# A nanobody against the GreA/GreB C-terminal domain

A surface that mixes carboxylates with hydrocarbon sets a binder two tasks: it must compensate charged groups for the water they lose, and fit nonpolar groups closely. The target here, the C-terminal domain of a GreA/GreB transcription elongation factor from Clostridia, has plenty of both in its sequence. All structures and effects below come from a structural model, so they are plausible forecasts that no experiment has checked.

Target sequence: MLKDAEVINEEDVQTTEVNVGTTVRIQDLETDEEFSYKIVGTTEADPLNNKISNASPVGKALIGNKVGDEVEIEAPAGKISYKVLAIKK

Starting nanobody: QVQLVESGGGLVQAGGSLRLSCAASGFTISTYAGAWYRQAPGKEREWVAAISANGGITRYADSVKGRFTISRDNAKNTVYLQMNSLKPEDTAVYYCNVRPPPGYDGGPPYWGQGTQVTVSA

Here is the predicted structure of the unmutated complex.
């Protein structure tokens, strides 16, 4: 039922939602800087090659979000906000 | 070893100017975004300005837009805040903050200890 054109079906949800295996382009809402990262498991994390862990604070906050969503990470030093600009895969 | 040190604060009359510096040591800030925050007595800390790692993008809170300029010199490992046309409402402790890019799991944001800015009427 996830391939139905009525709405985001299962394939569309997986291709339009951030998940492990997807590449996401995000924008830092403080600076407007854009970043692209592939969300991976912790053993595959490689920040120098734009792969972030789904268990990291940013990776965890991004999982399940769609294009246009804003995610907010609470850190001791304040809030960090990103907007999801694009999802691929 | 790793630290951010703010300087340049002080007492100034309304209409005056101050330039704050935030010097990093023990690490290189060229890949970090920079920001300034301030906290007045009895108020929550508020964001003032931000600058991208390469300096190409700057943003400002509405309350300071047109009066404050954030800048950086990555060769000197330093972020600056030029504050012009100061008002008593700008009185606060000013904090420098730098943040690693989102993919950097091992690095916390770094904060300085703050520098006091007092603007007298």

Residues are numbered sequentially along each chain, without an antibody numbering scheme. Every swap is in the binder, and each mutant is compared with the working design, the best so far. That is initially the starting nanobody, which the model cannot place reliably on the target.

## The CDR2 and CDR3 loops

The first mutant combines Ala53→Arg and Arg59→Asn in CDR2 with Gly106→Trp in CDR3, and predicted binding is about the same. An arginine arrives and another leaves, but the placement stays too uncertain to assign contacts.

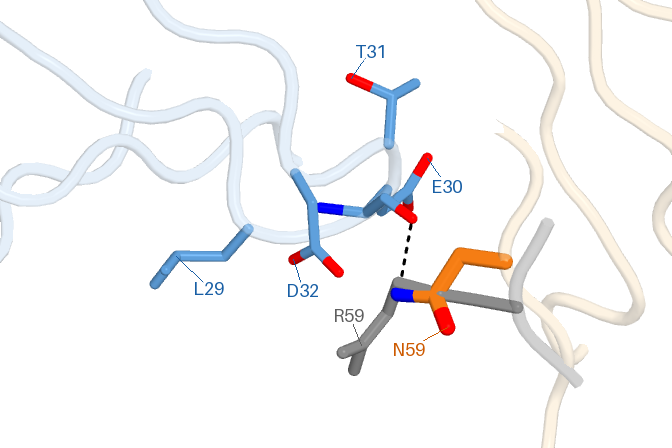
Arg59→Asn near target Leu29 to Asp32, with the old side chain gray, the new one orange and target residues blue. Each close-up shows one of several predicted models, with close polar atoms joined by dashes; some don't hold up in repeat predictions, and the text doesn't count them.

Pro102→Glu, in CDR3, makes the modelled interaction weaker. No dependable pose explains this, though a carboxylate in place of a rigid nonpolar ring may suit an acidic target poorly.

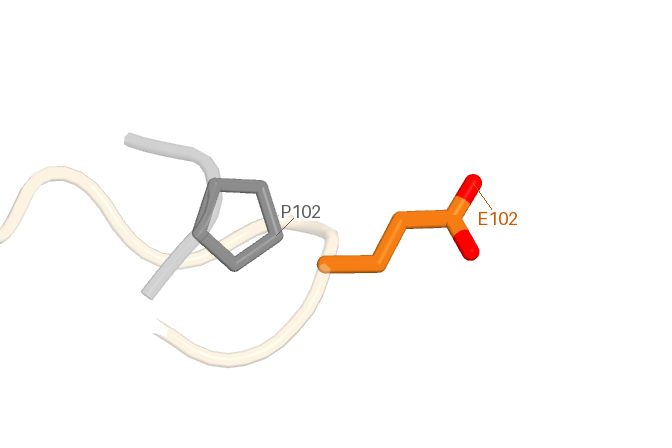
Pro102→Glu, with the old binder overlaid on the new pose and no target residue near enough to draw.

With Gly106→Trp and Pro109→Ser, both in CDR3, the mutant is inferior by the score. The loop gains an aromatic group and loses a backbone constraint, and the docking remains too doubtful to say which matters.

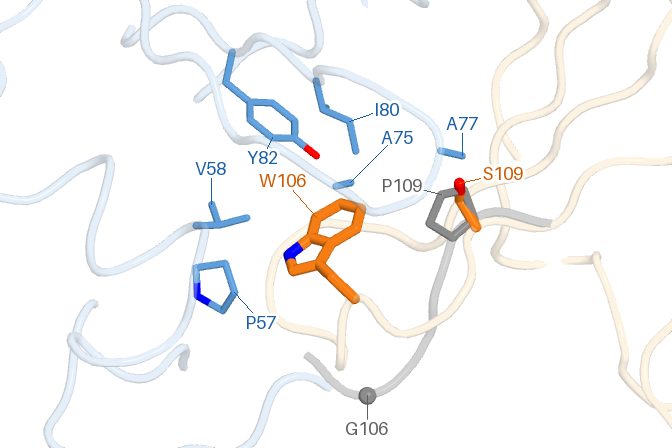
Gly106→Trp and Pro109→Ser near target Pro57, Val58, Ala77 and Ile80, with the old binder overlaid on the new pose.

Ile57→Arg, in CDR2, leaves predicted binding essentially unchanged. The added positive charge does not by itself settle the nanobody on a site.

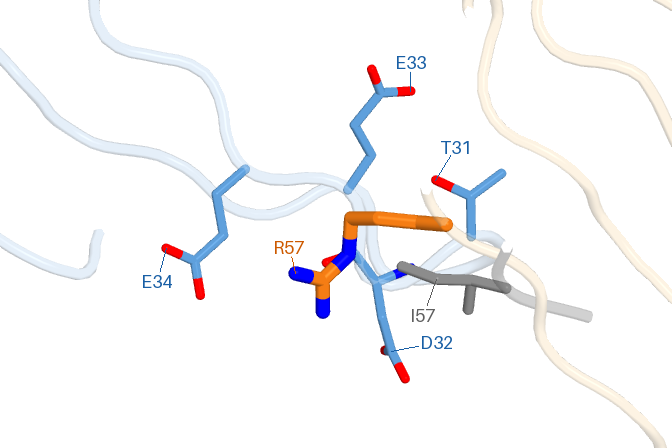
Ile57→Arg near target Thr31 to Glu34.

When Ser52→Thr and Gly56→Ser in CDR2 join Gly106→Ala, the modelled interaction gets weaker. Each swap adds a little bulk, but there are no trustworthy contacts to show a cause.

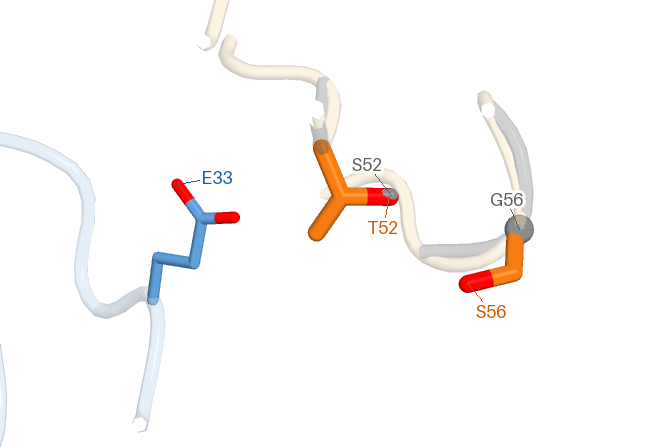
Ser52→Thr and Gly56→Ser near target Glu33, with the old binder overlaid on the new pose.

Ile57→Val, together with Gly103→Ala and Pro109→Leu in CDR3, comes out level by the score. These nonpolar substitutions leave the binding mode unresolved.

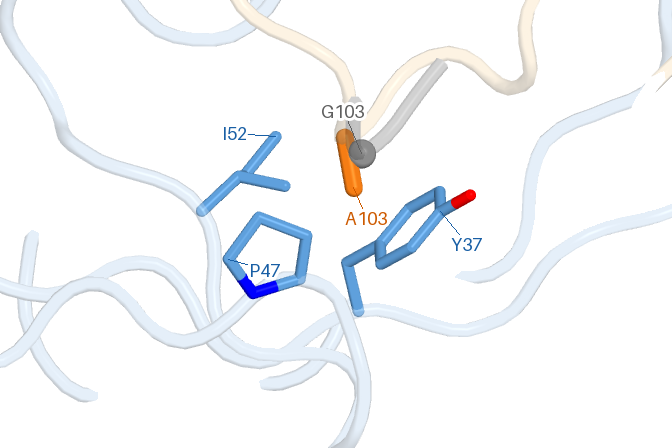
Gly103→Ala near target Tyr37, Pro47 and Ile52.

For Ala53→Ser, Ile57→Ala and Arg59→Gln, predicted binding is weaker. CDR2 gives up a positive charge and some nonpolar surface, either of which could matter, but the pose is again uncertain.

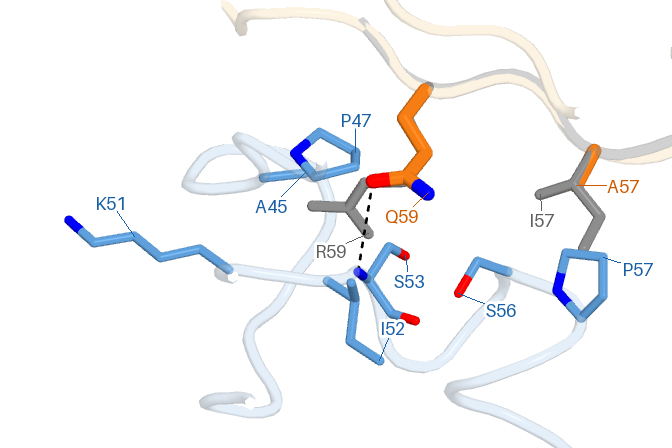
Arg59→Gln and Ile57→Ala near target Pro47, Ile52 and Pro57, with the old binder overlaid on the new pose.

## CDR1 and the middle of CDR3

Ala35→Arg in CDR1, with Gly103→Ala and Gly107→Glu in CDR3, makes the modelled interaction stronger, and this mutant becomes the working design. The nanobody now has a credible pose. Arg35 forms a salt bridge with Glu30 in an acidic loop of the target. Ala103 rests against target Tyr37 and Pro47 and hydrogen-bonds to Tyr37 through its backbone, while Glu107 only grazes target Pro76.

Charge pairing and a less floppy CDR3 may both help, but no swap can take sole credit. Ala103 has already appeared in other company without a gain.

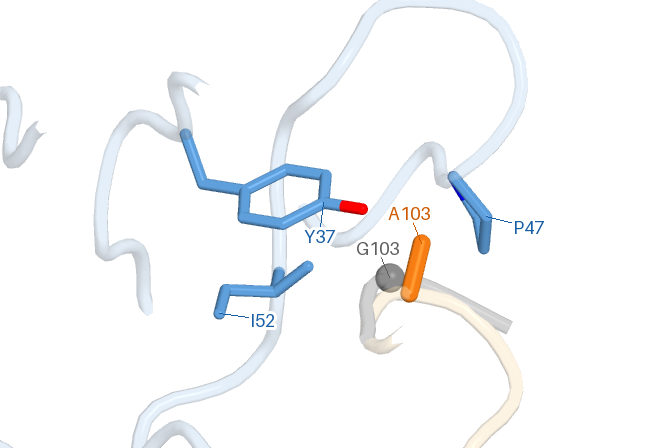
Gly103→Ala beside target Tyr37, Pro47 and Ile52.

Pairing the reversion Arg35→Ala with Gly106→Pro leaves predicted binding about where it was. The salt bridge disappears, as do the hydrogen bond from binder Trp47 to target Glu30 and the hold of binder Asp105 on target Pro57 and Val58. In exchange, Pro106 meets Pro57, and binder Arg99 and Trp111 reach target Glu30 and Ala77, respectively. The gains may offset the losses, so Arg35 looks dispensable in this setting. The working design keeps it and Gly106.

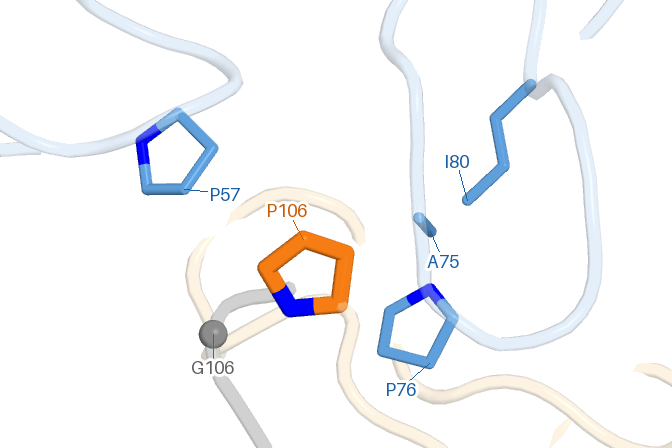
Gly106→Pro near target Pro57, Ala75, Pro76 and Ile80.

Arg59→Tyr, Pro102→Leu and Asp105→Leu yield a mutant far inferior by the score, with no reliable placement. In the working design, Arg59 forms a salt bridge with target Asp32 and hydrogen-bonds to the backbone of Leu29. Pro102 nestles among target Ile26, Phe35, Tyr37, Val58 and Tyr82, and Asp105 hydrogen-bonds to the backbone of Val58. Tyrosine lacks the charge, leucine at 102 changes the fit, and leucine at 105 has no polar side chain. Any of these could be responsible.

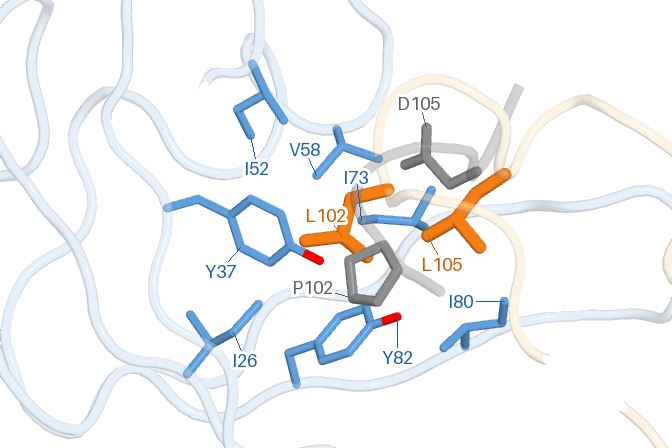
Pro102→Leu and Asp105→Leu near target Ile26, Tyr37, Val58 and Tyr82.

## The Glu33 strand and the CDR3 contact surface

Ala53→Arg alone brings no appreciable change in the modelled interaction. Alanine offers only a backbone hydrogen bond to target Glu33; arginine keeps it, adds a salt bridge and lies along Phe35. However, binder Trp47 loses its hydrogen bond to target Glu30 and binder Arg59 leaves Thr31, which may cancel the benefit. The swap is not kept here.

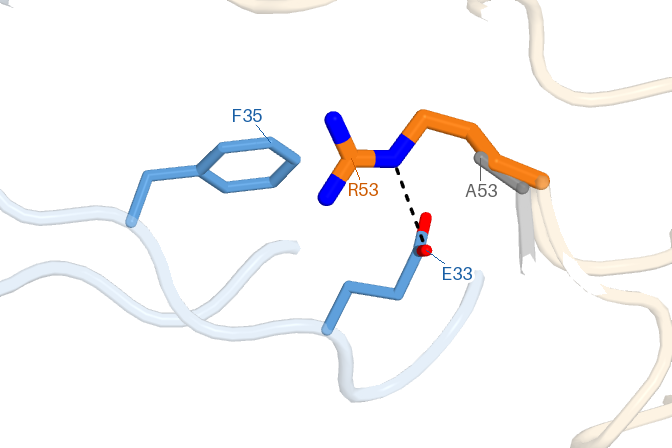
Ala53→Arg beside target Glu33 and Phe35.

With Ile51→Leu in CDR2, Asp105→Pro and Gly106→Glu, predicted binding is much weaker and the pose becomes indeterminate. Ile51 and Gly106 have only glancing contacts in the working design, so suspicion falls on losing Asp105 at the target's Pro57–Val58 helix. Proline and a new charge could also distort CDR3.

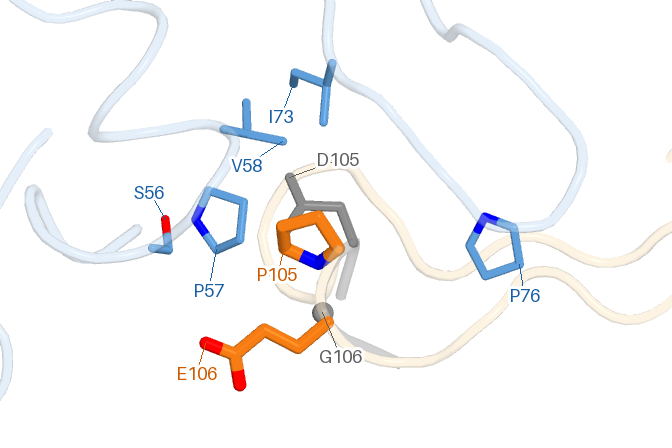
Asp105→Pro and Gly106→Glu near target Ser56, Pro57, Val58 and Pro76.

Ala53→Arg combined with Gly106→Trp is superior by the score, and both swaps enter the working design. Arg53 again pairs with target Glu33 and covers Phe35. Trp106 merely skims target Ser56, Pro57 and Pro76, but its neighbours shift. Binder Pro100 meets target Ala77, and Asp105 gains contact with Ala75 and a backbone-to-backbone hydrogen bond with Ala77, although binder Pro109 leaves Pro76.

Since Arg53 alone is neutral, tryptophan seems to contribute, perhaps by shaping the loop. Its earlier appearances bring no gain, so the benefit probably depends on context.

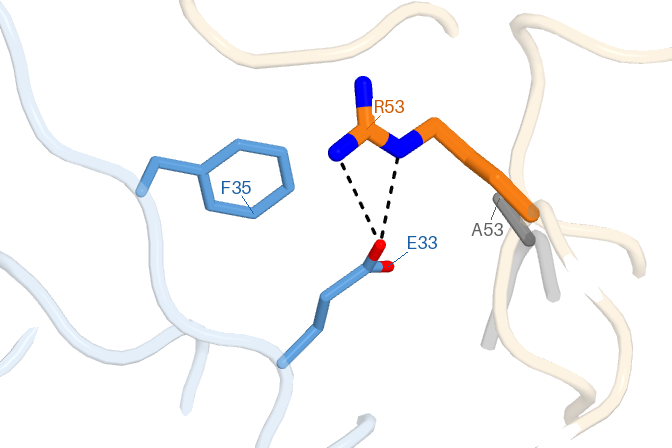
Ala53→Arg with target Glu33 and Phe35.

Under Pro102→Arg, Tyr104→Asp and Asp105→Gly, the modelled interaction gets far weaker, and the model can no longer dock the nanobody with confidence. The swaps put a charge where proline fills the hydrophobic patch, remove the ring lying against target Pro47, and delete the carboxylate at the helix. Their individual costs cannot be separated.

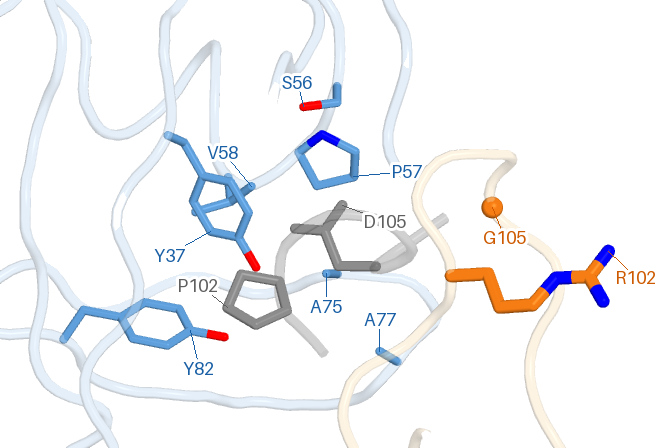
Pro102→Arg and Asp105→Gly near target Tyr37, Val58, Ala77 and Tyr82, with the mutant overlaid on the earlier pose.

Ala103→Ser with Pro108→Asp in CDR3 makes predicted binding much weaker. Serine still touches target Tyr37 and Pro47 and hydrogen-bonds to Tyr37, whereas Asp108 loses proline's light contact with Pro76 and Ala77. Binder Asp105 lets go of Pro57 and Val58, and Pro100 of Ala77. New contacts from binder Trp106 to target Pro57 and Ile80, and from Arg99 to Glu30, do not compensate. A change in loop shape is a plausible cause.

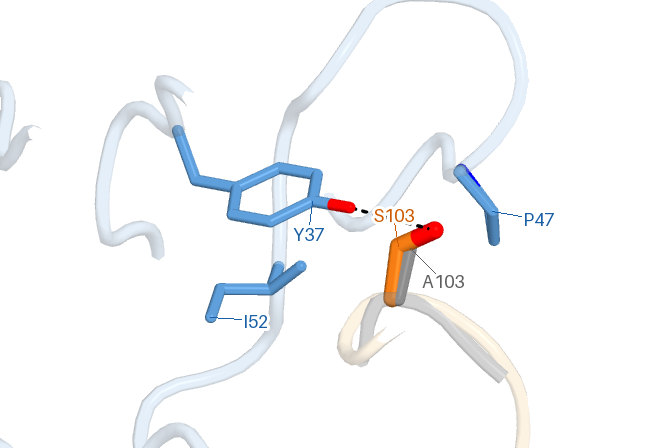
Ala103→Ser beside target Tyr37, Pro47 and Ile52.

The single swap Pro109→Ile is inferior by the score. Isoleucine touches target Ala77 as proline does, and binder Trp111 joins it there. Yet Pro100 loses Ala77, and Asp105 loses both Ala75 and its backbone bond to Ala77. Proline may help hold the docked loop in shape.

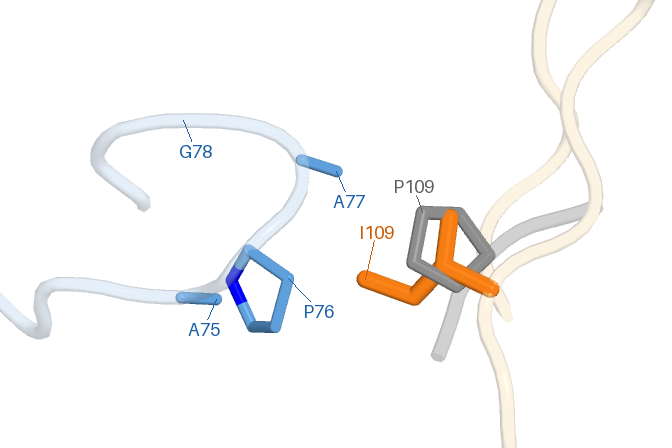
Pro109→Ile beside target Ala75 to Gly78.

## CDR2 along Asp32 and Glu33

After Ser52→Arg, the modelled interaction is far weaker. Arginine keeps serine's contact with target Glu33 and adds a hydrogen bond to the backbone of Asp32, and binder Trp47 settles against Glu30. Across the interface, though, binder Pro100 and Asp105 lose their contacts with the Ala75–Ala77 loop. The larger side chain may displace the nanobody, but the contacts do not fully explain the size of the drop.

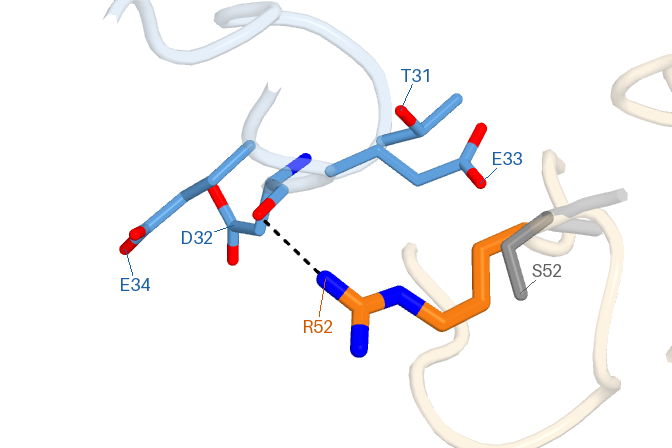
Ser52→Arg beside target Thr31 to Glu34.

Ile57→Arg, now on the docked working design, makes predicted binding much stronger and is kept. Isoleucine simply leans on target Asp32; arginine retains that contact and hydrogen-bonds to its backbone. Binder Trp47 again closes on Glu30, this time with CDR3's contacts intact. No salt bridge appears for Arg57, though its charge probably suits the acidic surroundings. The same swap is neutral in the starting nanobody, which suggests that it needs an established pose.

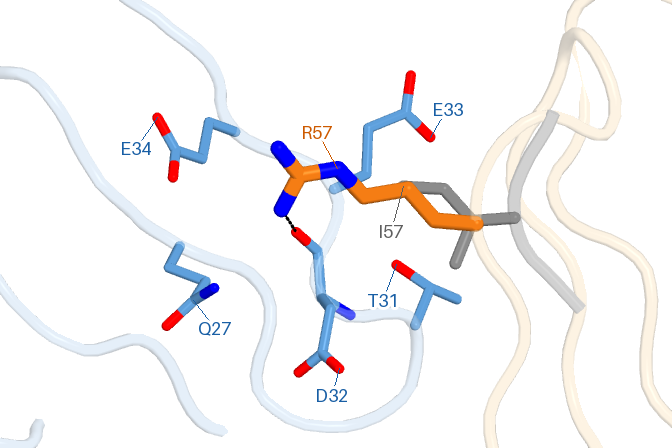
Ile57→Arg beside target Gln27 and Thr31 to Glu34.

## What the target wants

The best design overall carries Ala35→Arg, Ala53→Arg, Ile57→Arg, Gly103→Ala, Gly106→Trp and Gly107→Glu. It is far superior to the start by the score, and its interface is modelled with confidence.

Final nanobody: QVQLVESGGGLVQAGGSLRLSCAASGFTISTYAGRWYRQAPGKEREWVAAISRNGGRTRYADSVKGRFTISRDNAKNTVYLQMNSLKPEDTAVYYCNVRPPPAYDWEPPYWGQGTQVTVSA

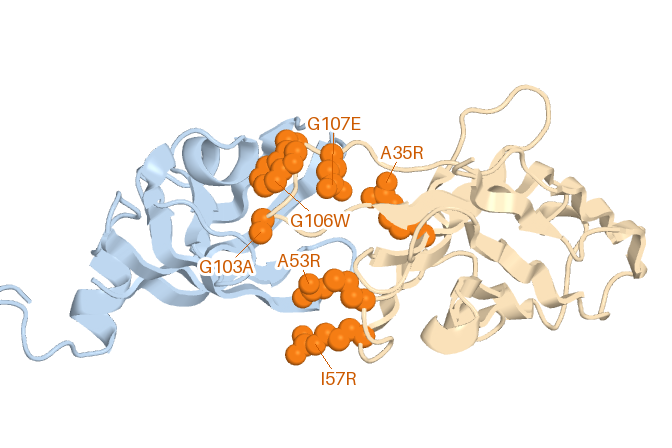
The final complex, with the target pale blue, the binder pale orange and side chains that differ from the start as orange spheres.

The predictions favor arginines along the target's acidic stretch. Binder Arg99 pairs with Asp28 and Glu30, Arg35 with Glu30, Arg59 with Asp32 and Arg53 with Glu33, while Arg57 bonds to the Asp32 backbone and framework Trp47 to Glu30. Position matters as much as charge: Arg57 brings the clearest single gain, Arg35 may be replaceable, and position 52 does far better with serine than arginine.

Against the nonpolar surface, they favor a compact, proline-rich CDR3. Binder Pro102 fills the patch around target Phe35, Tyr37 and Val58, and small Ala103 fits against Tyr37 and Pro47. Aromatic Tyr104 and Trp106 also lie on Pro47 in the final model. Binder Asp105 bonds to the Val58 backbone, and the main chains of Asp105 and Glu107 bond to target Ala77, which binder Pro100 and Pro109 flank.

The predictions argue against charge at binder position 102, arginine at 52 and isoleucine at 109. Replacing Asp105 or Pro108 also looks risky, although that evidence comes only from combined swaps. A new local hydrogen bond is worth little if CDR3 loses its grip elsewhere.